User: The target is a cupin domain-containing protein from an unclassified Pseudoxanthomonas, and the binder is an antibody Fv. Where on the target does the antibody sit, and how far can the results be trusted?
Target sequence: MHRNVFLAAGALAIAVSVSSSAQDLVKTAGSGAKVILENDQVRVIELTVAPGKSTGTHTHGDHIIYFLTPGEALLTGPGKKPERRNIPQGHIEWASPVTHDTVNAGSAETRTLIIELKKPES
Starting heavy and light chains: VH: EVKLEESGGGLVQPGGSMKLSCVASGITVSDAESSWVRQSPEKGLEWVAEIDKKSRNSATHYAASVKGRFTISRDDSKSSVYLQMNNLRPEDTGIYYCTTVSDSSPKGDYWGQGTSLTVSS VL: DIVLTQSPASLAVSLGQRATISCRASESVNLLGVSFLNWFQQRPGQPPKLLIYAASNLNSGVPARFSGSGSGTDFSLNIHPMEEDDTAMYFCQQIVTDITTFGGGTKLEIK

Backbone model:
């Protein structure tokens, strides 16, 4: 089973043009993204973001986000006004497919797990 | 496909009232920020009002030039956004666009074709 | 309200050449390292279309010949190479506060 790869438009140095304009988180976040588990059903990424840094614009399919540290995020996207979130350590949420960039607006390094669900190809 | 269609424009005398409607398809309006933006030769593009997504309590904001006279609202069951305009002035004349911003679409930002309002004595 | 001043008001550019449009904000549109400055294209008879968001990010479906740069208060939109379909009005917009404002627009046409 092949892993679904999404490429987001916005990482100009590593952007590969695709029909969906998707960018993969592992590519946009660079050394801040570490694949810690992968099989035919899931890919688990440990994401580390320094204060004031972002993940780069990327796209996810259906996924789970687990926050290993507390954090403050500034969410950005096409036409989107500033949206700030304070997230406690241990928060877990389901997220639908999205294209976005997220900035660490806090004063400390953040760590999260991104658990991407794979869909079988037909 | 996201599609926004404005209606309700026309000719009105100063001091009059008008209600604009915007019907959205391909999008859940309660999950989007919606705005009205007007355009005239004298002022170009001018943001008028916004209503935020439901998860942010549908918060509203208005341009100073319309505050107290205009009211933006949303009806989720009709997939519609409205602009009630009271005490209209000649400077309110222009093309009124309905716009949305949605996190659930790669383009994110959508505009209708506009509806024309003329306020003339 | 944050005032956006565009220059020039009108610009004619030969096919294949570079067009540059400037936008200056009366106060910073930066929040936490992000400049909330967008660029719109409006072709004759059409509504505005988002080209660039957060100063430099191309929106989905926008050709790579468009690029945005700048931060804080000073921004530029570049089109290179200029094509016939690029004849339009161009507007900058700031959305950093609850009060959205637009620049006065720049008319771009083929020389």
């Amino acid at each position: 089973m092949h892993r679904n790869v999404f490429l987001a438009a916005g990482a100009l140095a590593i952007a590969v043009s695709v029909s969906s304009s998707a960018q993969d988180l592992v590519k946009t976040a660079g050394s801040g993204a570490k694949v810690i588990l992968e099989n035919d059903q899931v890919r688990v990424i440990e994401l580390t973001v320094a204060p004031g840094k972002s993940t780069g614009t990327h796209t996810h399919g259906d996924h789970i986000i687990y926050f290993l540290t507390p954090g403050e995020a500034l969410l950005t996207g096409p036409g989107k006004k500033p949206e700030r979130r304070n997230i406690p350590q241990g928060h877990i949420e389901w997220a639908s497919p999205v294209t976005h960039d997220t900035v660490n607006a806090g004063s400390a390094e953040t760590r999260t797990l991104i658990i991407e669900l794979k869909k079988p190809e037909s | 496909e996201v599609k926004l269609e404005e209606s309700g424009g026309g000719l009105v005398q100063p001091g009059g009232s008008m209600k604009l409607s915007c019907v959205a398809s391909g999008i859940t309006v309660s999950d989007a920020e919606s705005s009205w933006v007007r355009q005239s030769p004298e002022k170009g593009l001018e943001w008028v009002a916004e209503i935020d997504k439901k998860s942010r309590n549908s918060a509203t904001h208005y341009a100073a030039s319309v505050k107290g006279r205009f009211t933006i609202s949303r009806d989720d069951s009709k997939s519609s956004v409205y602009l009630q305009m009271n005490n209209l002035r000649p400077e309110d004349t222009g093309i009124y666009y309905c716009t949305t911003v949605s996190d659930s679409s790669p383009k994110g930002d959508y505009w209708g074709q506009g509806t024309s309002l003329t306020v003339s004595s | 309200d944050i005032v956006l001043t565009q220059s020039p008001a009108s610009l004619a550019v030969s096919l294949g050449q570079r067009a540059t449009i400037s936008c200056r904000a009366s106060e910073s549109v930066n929040l936490l390292g992000v400049s909330f400055l967008n660029w719109f294209q409006q072709r004759p008879g059409q509504p505005p279309k988002l080209l660039i968001y957060a100063a430099s990010n191309l929106n989905s479906g926008v050709p790579a010949r468009f690029s945005g740069s700048g931060s804080g208060t000073d921004f530029s939109l570049n089109i290179h190479p200029m094509e016939e379909d690029d004849t339009a009005m161009y507007f900058c917009q700031q959305i950093v506060t609850d009060i959205t404002t637009f620049g006065g627009g720049t008319k771009l046409e083929i020389k």

Model: Cupins are small beta-barrel proteins. The site here combines strand residues, such as Leu74, Thr76, Glu83 and Arg84, with a loop running from Gly77 to Pro82 that includes Lys80 and Lys81. It is therefore part greasy and part charged, mostly positive.

In the starting model, heavy Glu50 and Asp103 form salt bridges with target Lys81 and Lys80, while heavy Lys53 pairs with target Glu83. The light chain brings the greasy side: Leu31, Leu32, Val34 and Phe36 cover target Leu74, Thr76 and Pro82, and Tyr53 lies on Gly77 and Pro78. Antibody residues are numbered straight along each chain.

The structures are computed, and so is every effect: each is read from a structure prediction model's interface score, with no experiment behind it. Whether any of these antibodies binds is unknown.

User: Trial 1 joins heavy p.Gly108Tyr with light p.Tyr53Ala. Position 108 is in CDR-H3, grazing target Pro78, and position 53 is in the light framework. What happens?

Model: The predicted effect is strongly negative, so the starting design remains the best design so far. Tyr53 had covered target Gly77 and Pro78; with both mutations, the model no longer settles on a placement for either new side chain. Alanine removes an aromatic ring from a glycine-proline surface, which may contribute, but the trial can't separate that from the bulk added at 108.

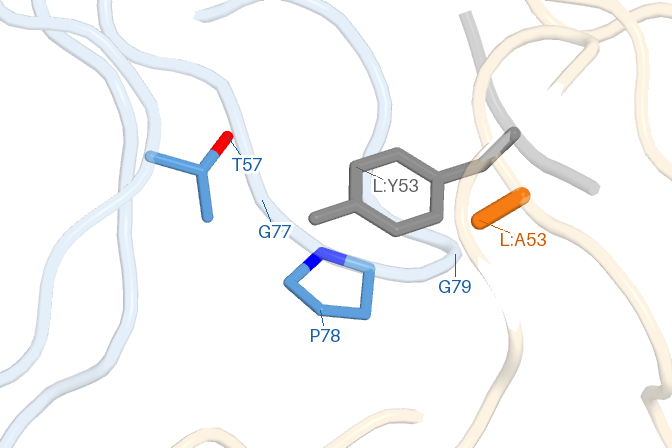
Light p.Tyr53Ala, with the old side chain gray, the new one orange, and target Thr57, Gly77, Pro78 and Gly79 blue. These views use one predicted model apiece and draw its polar contacts as dashes; the text goes by what most predictions agree on, which may be fewer bonds.

User: Trial 2 takes the starting design and makes heavy p.Asp103Asn and light p.Phe36Asp. Does the interface tolerate them?

Model: By the score the pair is inferior, and the starting design stands. Asp103, in CDR-H3, had a salt bridge with target Lys80; Asn103 keeps only a hydrogen bond. Phe36, in CDR-L1, had packed on target Leu74, Thr76 and Pro82, and Asp36 reaches only Pro82. Probably an acid is a poor replacement for a ring on a greasy patch, though the weakened charge pair could matter as much.

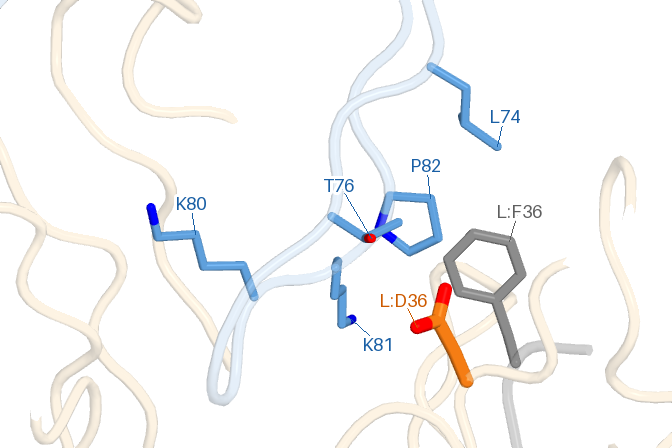
Light p.Phe36Asp beside target Leu74, Thr76, Lys80, Lys81 and Pro82.

User: In trial 3, light p.Phe36Gln is paired with heavy p.Val101Ile, again on the starting design. Is a polar but uncharged side chain any easier to accept at 36?

Model: This pair is predicted to be harmful too, and the starting design is kept. Ile101 holds the same target residues as Val101 did, Gly79 and Lys80. Gln36 keeps Pro82 but loses Leu74 and Thr76, and heavy Lys53 loses its salt bridge with target Glu83. The likely reason is that glutamine covers the greasy patch less well than phenylalanine.

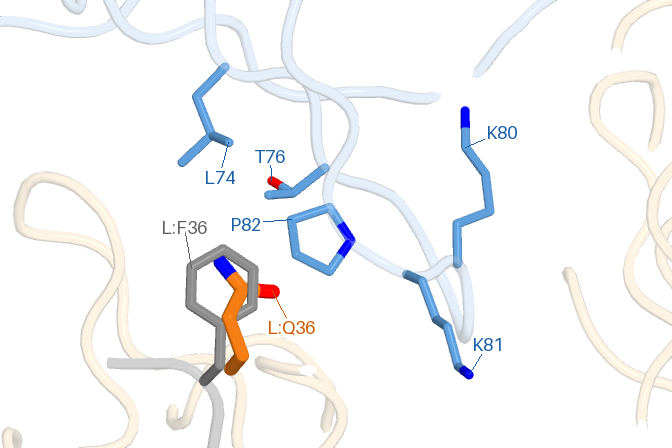
Light p.Phe36Gln beside target Leu74, Thr76, Lys80, Lys81 and Pro82.

User: Trial 4 stays within CDR-H3 of the starting design: heavy p.Asp103Tyr/p.Gly108Ile. What does the model make of it?

Model: It is expected to reduce affinity by a large margin, and the starting design stays in place. Tyr103 still lies against target Lys80, but the salt bridge is gone. Ile108 gains packing on target Pro78, which doesn't rescue the pair. A neutral ring can't replace the charge pairing of an aspartate, a plausible part of the loss.

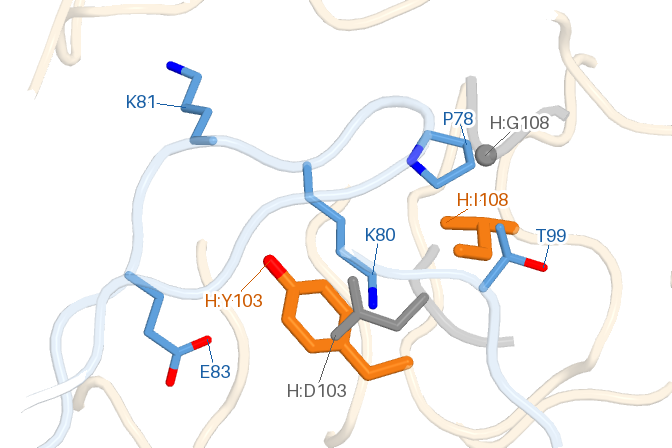
Heavy p.Asp103Tyr/p.Gly108Ile beside target Pro78, Lys80, Lys81, Glu83 and Thr99.

User: For trial 5, the starting design receives heavy p.Pro106Ile and light p.Tyr53Ser. Position 106 is in CDR-H3 and only grazes target Pro78. Which way does this go?

Model: Neither way: the pair is predicted to be harmless, and the starting design is retained. Ser53 merely grazes target Pro78 and Gly79, where the tyrosine had packed. Meanwhile Ile106 packs on target Pro97, and light Asn57 settles on target Thr57. These gains may offset the lost ring.

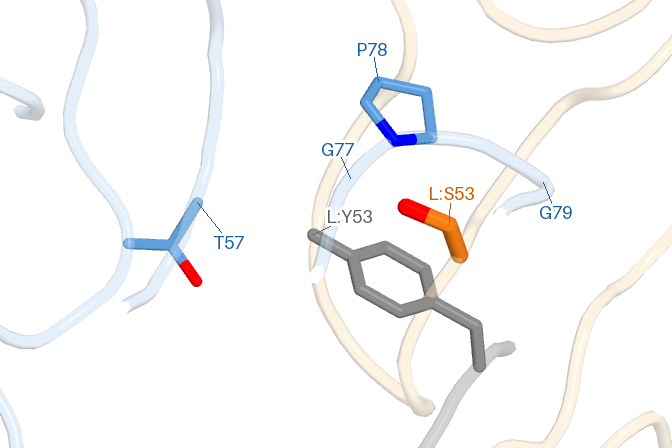
Light p.Tyr53Ser beside target Thr57, Gly77, Pro78 and Gly79.

User: Trial 6 changes only the light chain of the starting design: p.Leu32Ile in CDR-L1 and p.Ser60Ala in CDR-L2. Does either matter?

Model: Together they make practically no difference to the score, so the best design so far is unchanged. Ile32 packs on target Leu74 and Ala105 exactly as Leu32 did. Position 60 has no steady contact with the target before or after. Isoleucine and leucine are similar in size and greasiness, which fits the result.

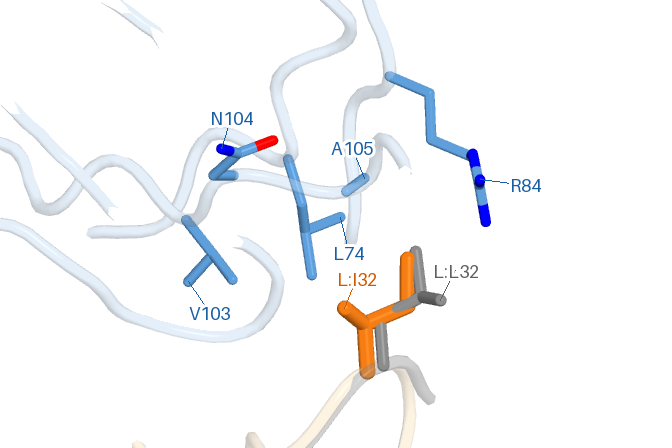
Light p.Leu32Ile beside target Leu74, Arg84, Val103, Asn104 and Ala105.

User: Trial 7 tries a much larger residue at the same place, light p.Leu32Trp/p.Phe36Gln, on the starting design. Does the extra ring surface pay?

Model: The predicted effect is negative, and the starting design holds. Trp32 keeps target Leu74 but swaps Ala105 for Arg84. Gln36 again keeps only Pro82, light Val34 loses Thr76, and light Ile95 loses Gly79. Glutamine at 36 also accompanied the loss in trial 3, so the tryptophan can't be blamed alone.

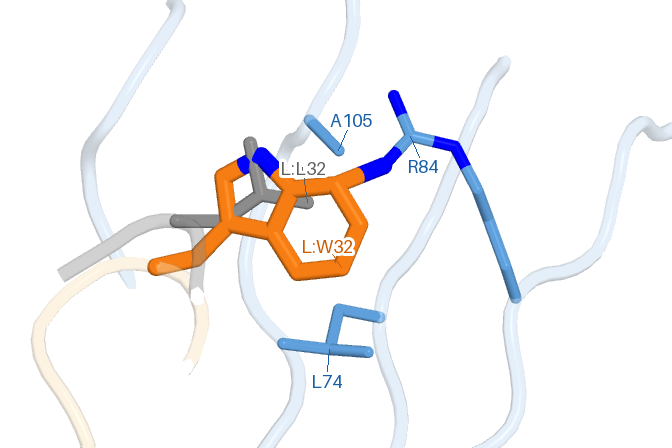
Light p.Leu32Trp beside target Leu74, Arg84 and Ala105.

User: In trial 8 the starting design takes light p.Asn38Trp/p.Tyr53Arg. Asn38, in CDR-L1, grazes target Gly79. What is the outcome?

Model: It is far inferior by the score, and the starting design survives. The model can't place either new side chain with confidence, so the packing of Tyr53 on target Gly77 and Pro78 disappears. Arginine adds positive charge near target lysines, a possible handicap, but the bulky Trp38 arrives with it.

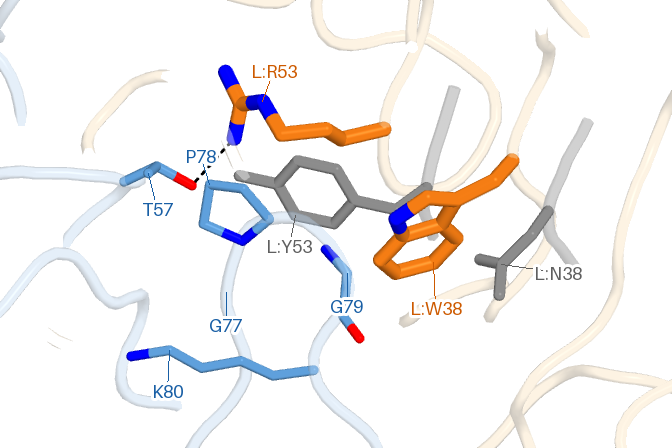
Light p.Tyr53Arg/p.Asn38Trp beside target Thr57, Gly77, Pro78, Gly79 and Lys80.

User: Trial 9 combines heavy p.Lys107Glu in CDR-H3 with light p.Asn59Gln in CDR-L2, on the starting design. Both original residues only graze target Pro78. Can such peripheral mutations count?

Model: They are predicted to be helpful, and the pair becomes the best design so far. Glu107 still only grazes Pro78, while Gln59 makes a hydrogen bond through its backbone to target Ser20. Nearby, heavy Ser105 forms a backbone-to-backbone hydrogen bond with target Pro97, and heavy Pro106 packs on Thr59 and Pro97. Replacing a positive charge with a negative one may suit this lysine-bearing site, but the two mutations' shares are unresolved.

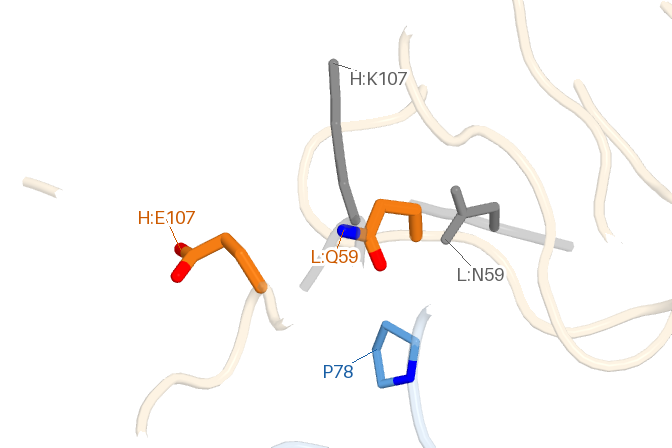
Light p.Asn59Gln and heavy p.Lys107Glu beside target Pro78.

User: Trial 10 builds on that design with heavy p.Ser105Trp and light p.Tyr53Ile. Tyr53 now packs on target Thr57 as well as Gly77 and Pro78. Will isoleucine do there?

Model: The pair is predicted to be very harmful, so the trial 9 design is kept. Neither new side chain gets a confident placement, and the Ser105 hydrogen bond with target Pro97 goes too. Isoleucine is greasy but has no aromatic ring, which may be what is missed; the large Trp105 is an equally open explanation.

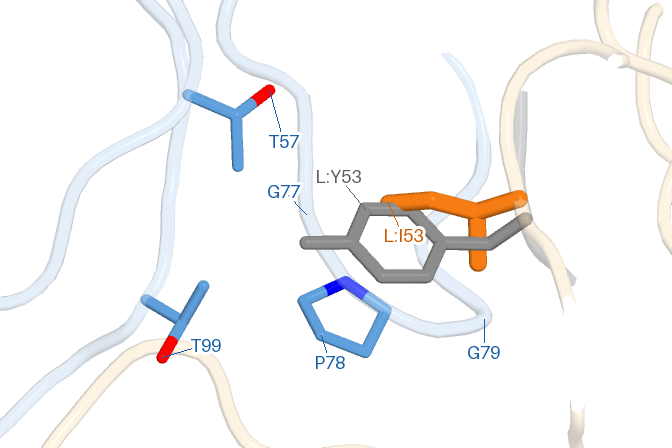
Light p.Tyr53Ile, laid onto the earlier design's pose, beside target Thr57, Gly77, Pro78, Gly79 and Thr99.

User: Trial 11 goes back to position 36 with light p.Phe36Tyr, plus p.Thr97Ala in CDR-L3, on the trial 9 design. How do they fare?

Model: The pair is superior by the score and becomes the best design so far. The contacts don't explain why. Tyr36 packs on target Thr76 and Pro82, giving up Leu74 and Lys81; Ala97 loses a backbone hydrogen bond to Lys81; and Gln59 loses its bond to Ser20. Nor can the gain be assigned to one mutation.

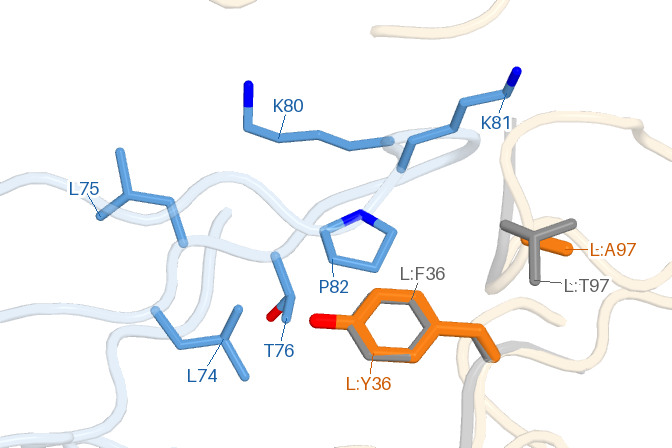
Light p.Phe36Tyr/p.Thr97Ala beside target Leu74, Leu75, Thr76, Lys80, Lys81 and Pro82.

User: Trial 12 puts heavy p.Gly108Phe and light p.Tyr53Gly into the trial 11 design. What does the model say?

Model: It predicts a large loss of affinity, and the trial 11 design stays. Tyr53's packing on target Thr57, Gly77 and Pro78 goes, and neither new residue is placed with confidence. Glycine has no side chain to cover that surface, a likely factor, though Phe108 brings bulk at the same time.

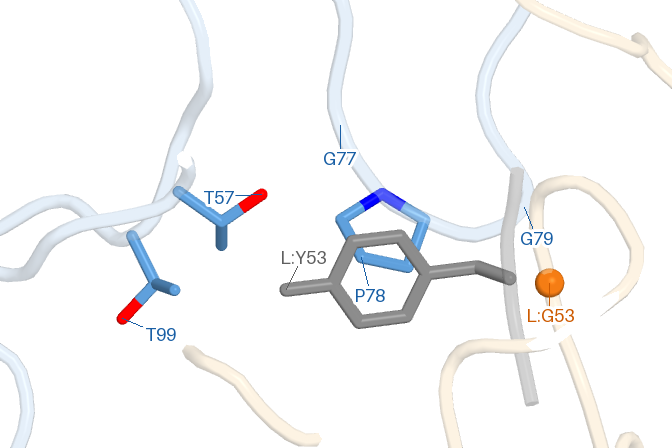
Light p.Tyr53Gly beside target Thr57, Gly77, Pro78, Gly79 and Thr99.

User: In trial 13 the trial 11 design gets light p.Leu31Asp/p.Tyr36Val, both in CDR-L1. Leu31 packs on target Pro82. Is an acid acceptable there?

Model: The predicted effect is positive, and this is now the best design so far. Asp31 forms a salt bridge with target Arg84 and packs on Leu74 and Pro82. Val36 keeps Pro82 but loses Thr76, light Thr100 loses its hydrogen bond to Lys81, and heavy Asp109 packs on Gly79. Opposite charges meeting at Arg84 probably help, although valine's share is unknown.

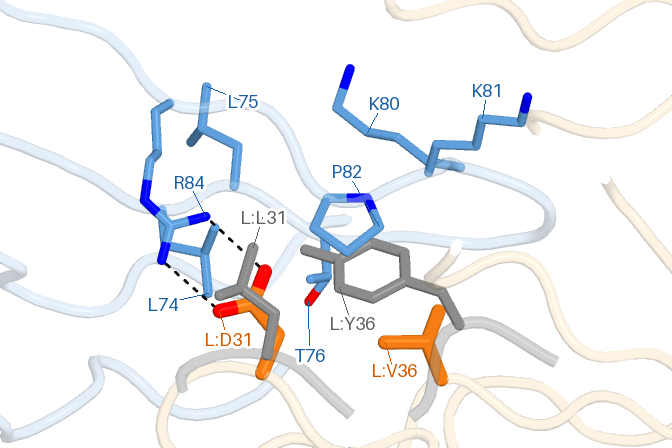
Light p.Tyr36Val/p.Leu31Asp beside target Leu74, Leu75, Thr76, Lys80, Lys81, Pro82 and Arg84.

User: Trial 14 returns position 31 to leucine and enlarges 36, with light p.Asp31Leu/p.Val36Trp on the trial 13 design. Does more greasy surface compensate for the charge?

Model: No, the pair is far inferior by the score, and the trial 13 design remains. Trp36 packs widely, on target Leu74, Thr76, Lys81 and Pro82, yet the salt bridge with Arg84 is lost. The antibody also shifts, and heavy Ser105 and Pro106 lose their contacts with Thr59 and Pro97. Tryptophan's size may force that shift, but the lost charge pair is tangled up with it.

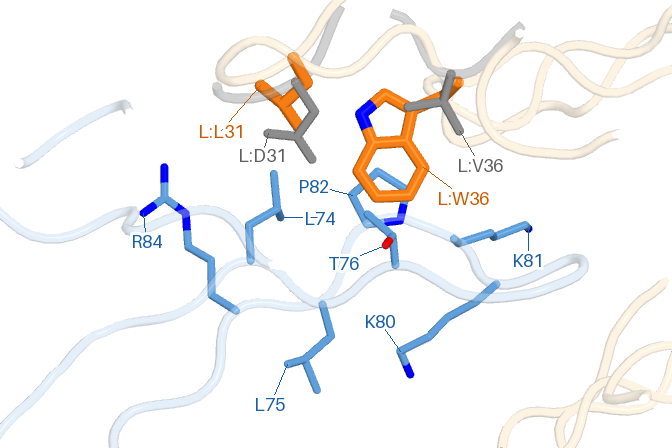
Light p.Val36Trp/p.Asp31Leu beside target Leu74, Leu75, Thr76, Lys80, Lys81, Pro82 and Arg84.

User: Trial 15 leaves Asp31 alone and makes light p.Val36Phe/p.Gln59Asn on the trial 13 design, restoring the starting residues at both positions. What follows?

Model: The pair is expected to reduce affinity greatly, so the trial 13 design stands. Phe36 regains target Leu74, Thr76 and Lys81 alongside Pro82, but the heavy Ser105 and Pro106 contacts with Thr59 and Pro97 vanish again. A larger residue at 36 may cost more elsewhere than it gains locally in this design; Asn59 could also be responsible.

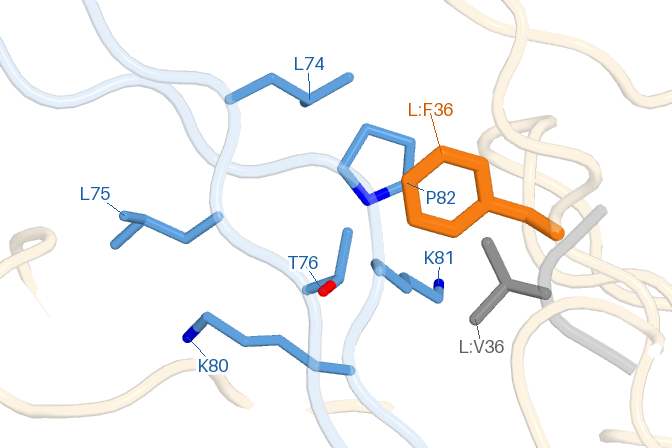
Light p.Val36Phe beside target Leu74, Leu75, Thr76, Lys80, Lys81 and Pro82.

User: Trial 16 tests light p.Leu58Phe in CDR-L2 and p.Ala97Met in CDR-L3 on the trial 13 design. Leu58 grazes target Ser19 and Ser20, and Ala97 grazes Lys81. Do larger side chains help?

Model: They are predicted to be harmful, and the trial 13 design is retained. Phe58 grazes target Gln23 instead, and Met97 has no steady contact. Asp31 also stops packing on Pro82, and light Asp98 loses its backbone hydrogen bond to Lys81. The added bulk finds no new packing, which may be why it doesn't pay.

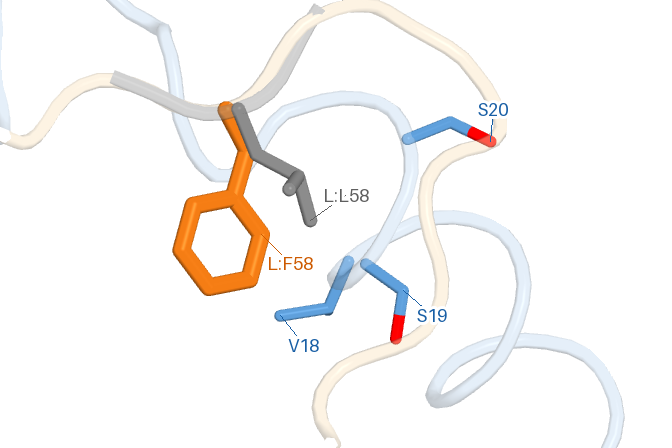
Light p.Leu58Phe beside target Val18, Ser19 and Ser20.

User: Which design is best overall, then?

Model: The trial 13 design, predicted to be far superior to the start. It carries heavy p.Lys107Glu and light p.Leu31Asp/p.Phe36Val/p.Asn59Gln/p.Thr97Ala.
Final heavy and light chains: VH: EVKLEESGGGLVQPGGSMKLSCVASGITVSDAESSWVRQSPEKGLEWVAEIDKKSRNSATHYAASVKGRFTISRDDSKSSVYLQMNNLRPEDTGIYYCTTVSDSSPEGDYWGQGTSLTVSS VL: DIVLTQSPASLAVSLGQRATISCRASESVNDLGVSVLNWFQQRPGQPPKLLIYAASNLQSGVPARFSGSGSGTDFSLNIHPMEEDDTAMYFCQQIVADITTFGGGTKLEIK

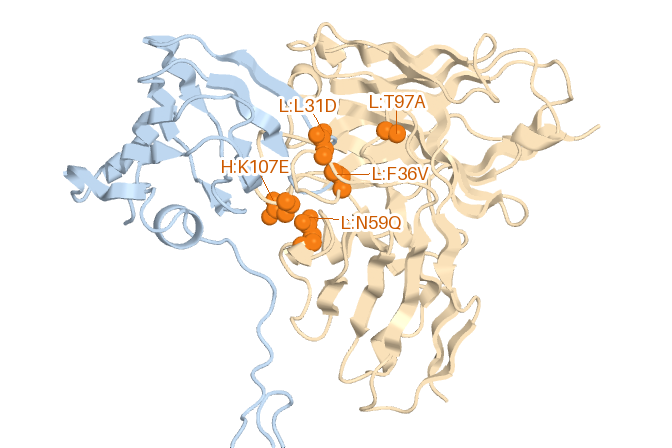
The whole final complex, with the target pale blue, the antibody pale orange, and the side chains that differ from the start as orange spheres.

User: What does this target want from a binder?

Model: The predictions favor charges matched to the target's own. Acids at heavy 50 and 103 face Lys81 and Lys80, a lysine at heavy 53 faces Glu83, and an aspartate at light 31 faces Arg84. Both replacements of Asp103 came with losses, though always beside another mutation.

Around Leu74, Thr76 and Pro82, the light chain does best with greasy residues of modest size. Leucine or isoleucine serves at 32. At 36, aspartate and glutamine went with losses, while tyrosine and then valine went with gains. Phenylalanine and tryptophan fared badly once valine was in place, so more packing there is not automatically better.

Keep tyrosine at light 53, over Gly77 and Pro78. Alanine, arginine, isoleucine and glycine all accompanied large losses; only serine came through evenly, beside p.Pro106Ile. Leave heavy 108 as glycine, since tyrosine, isoleucine and phenylalanine all came with large losses, and let heavy Ser105 and Pro106 keep their hold near Thr59 and Pro97. Because nearly all of these lessons come from paired mutations, they are best treated as leads to test one at a time.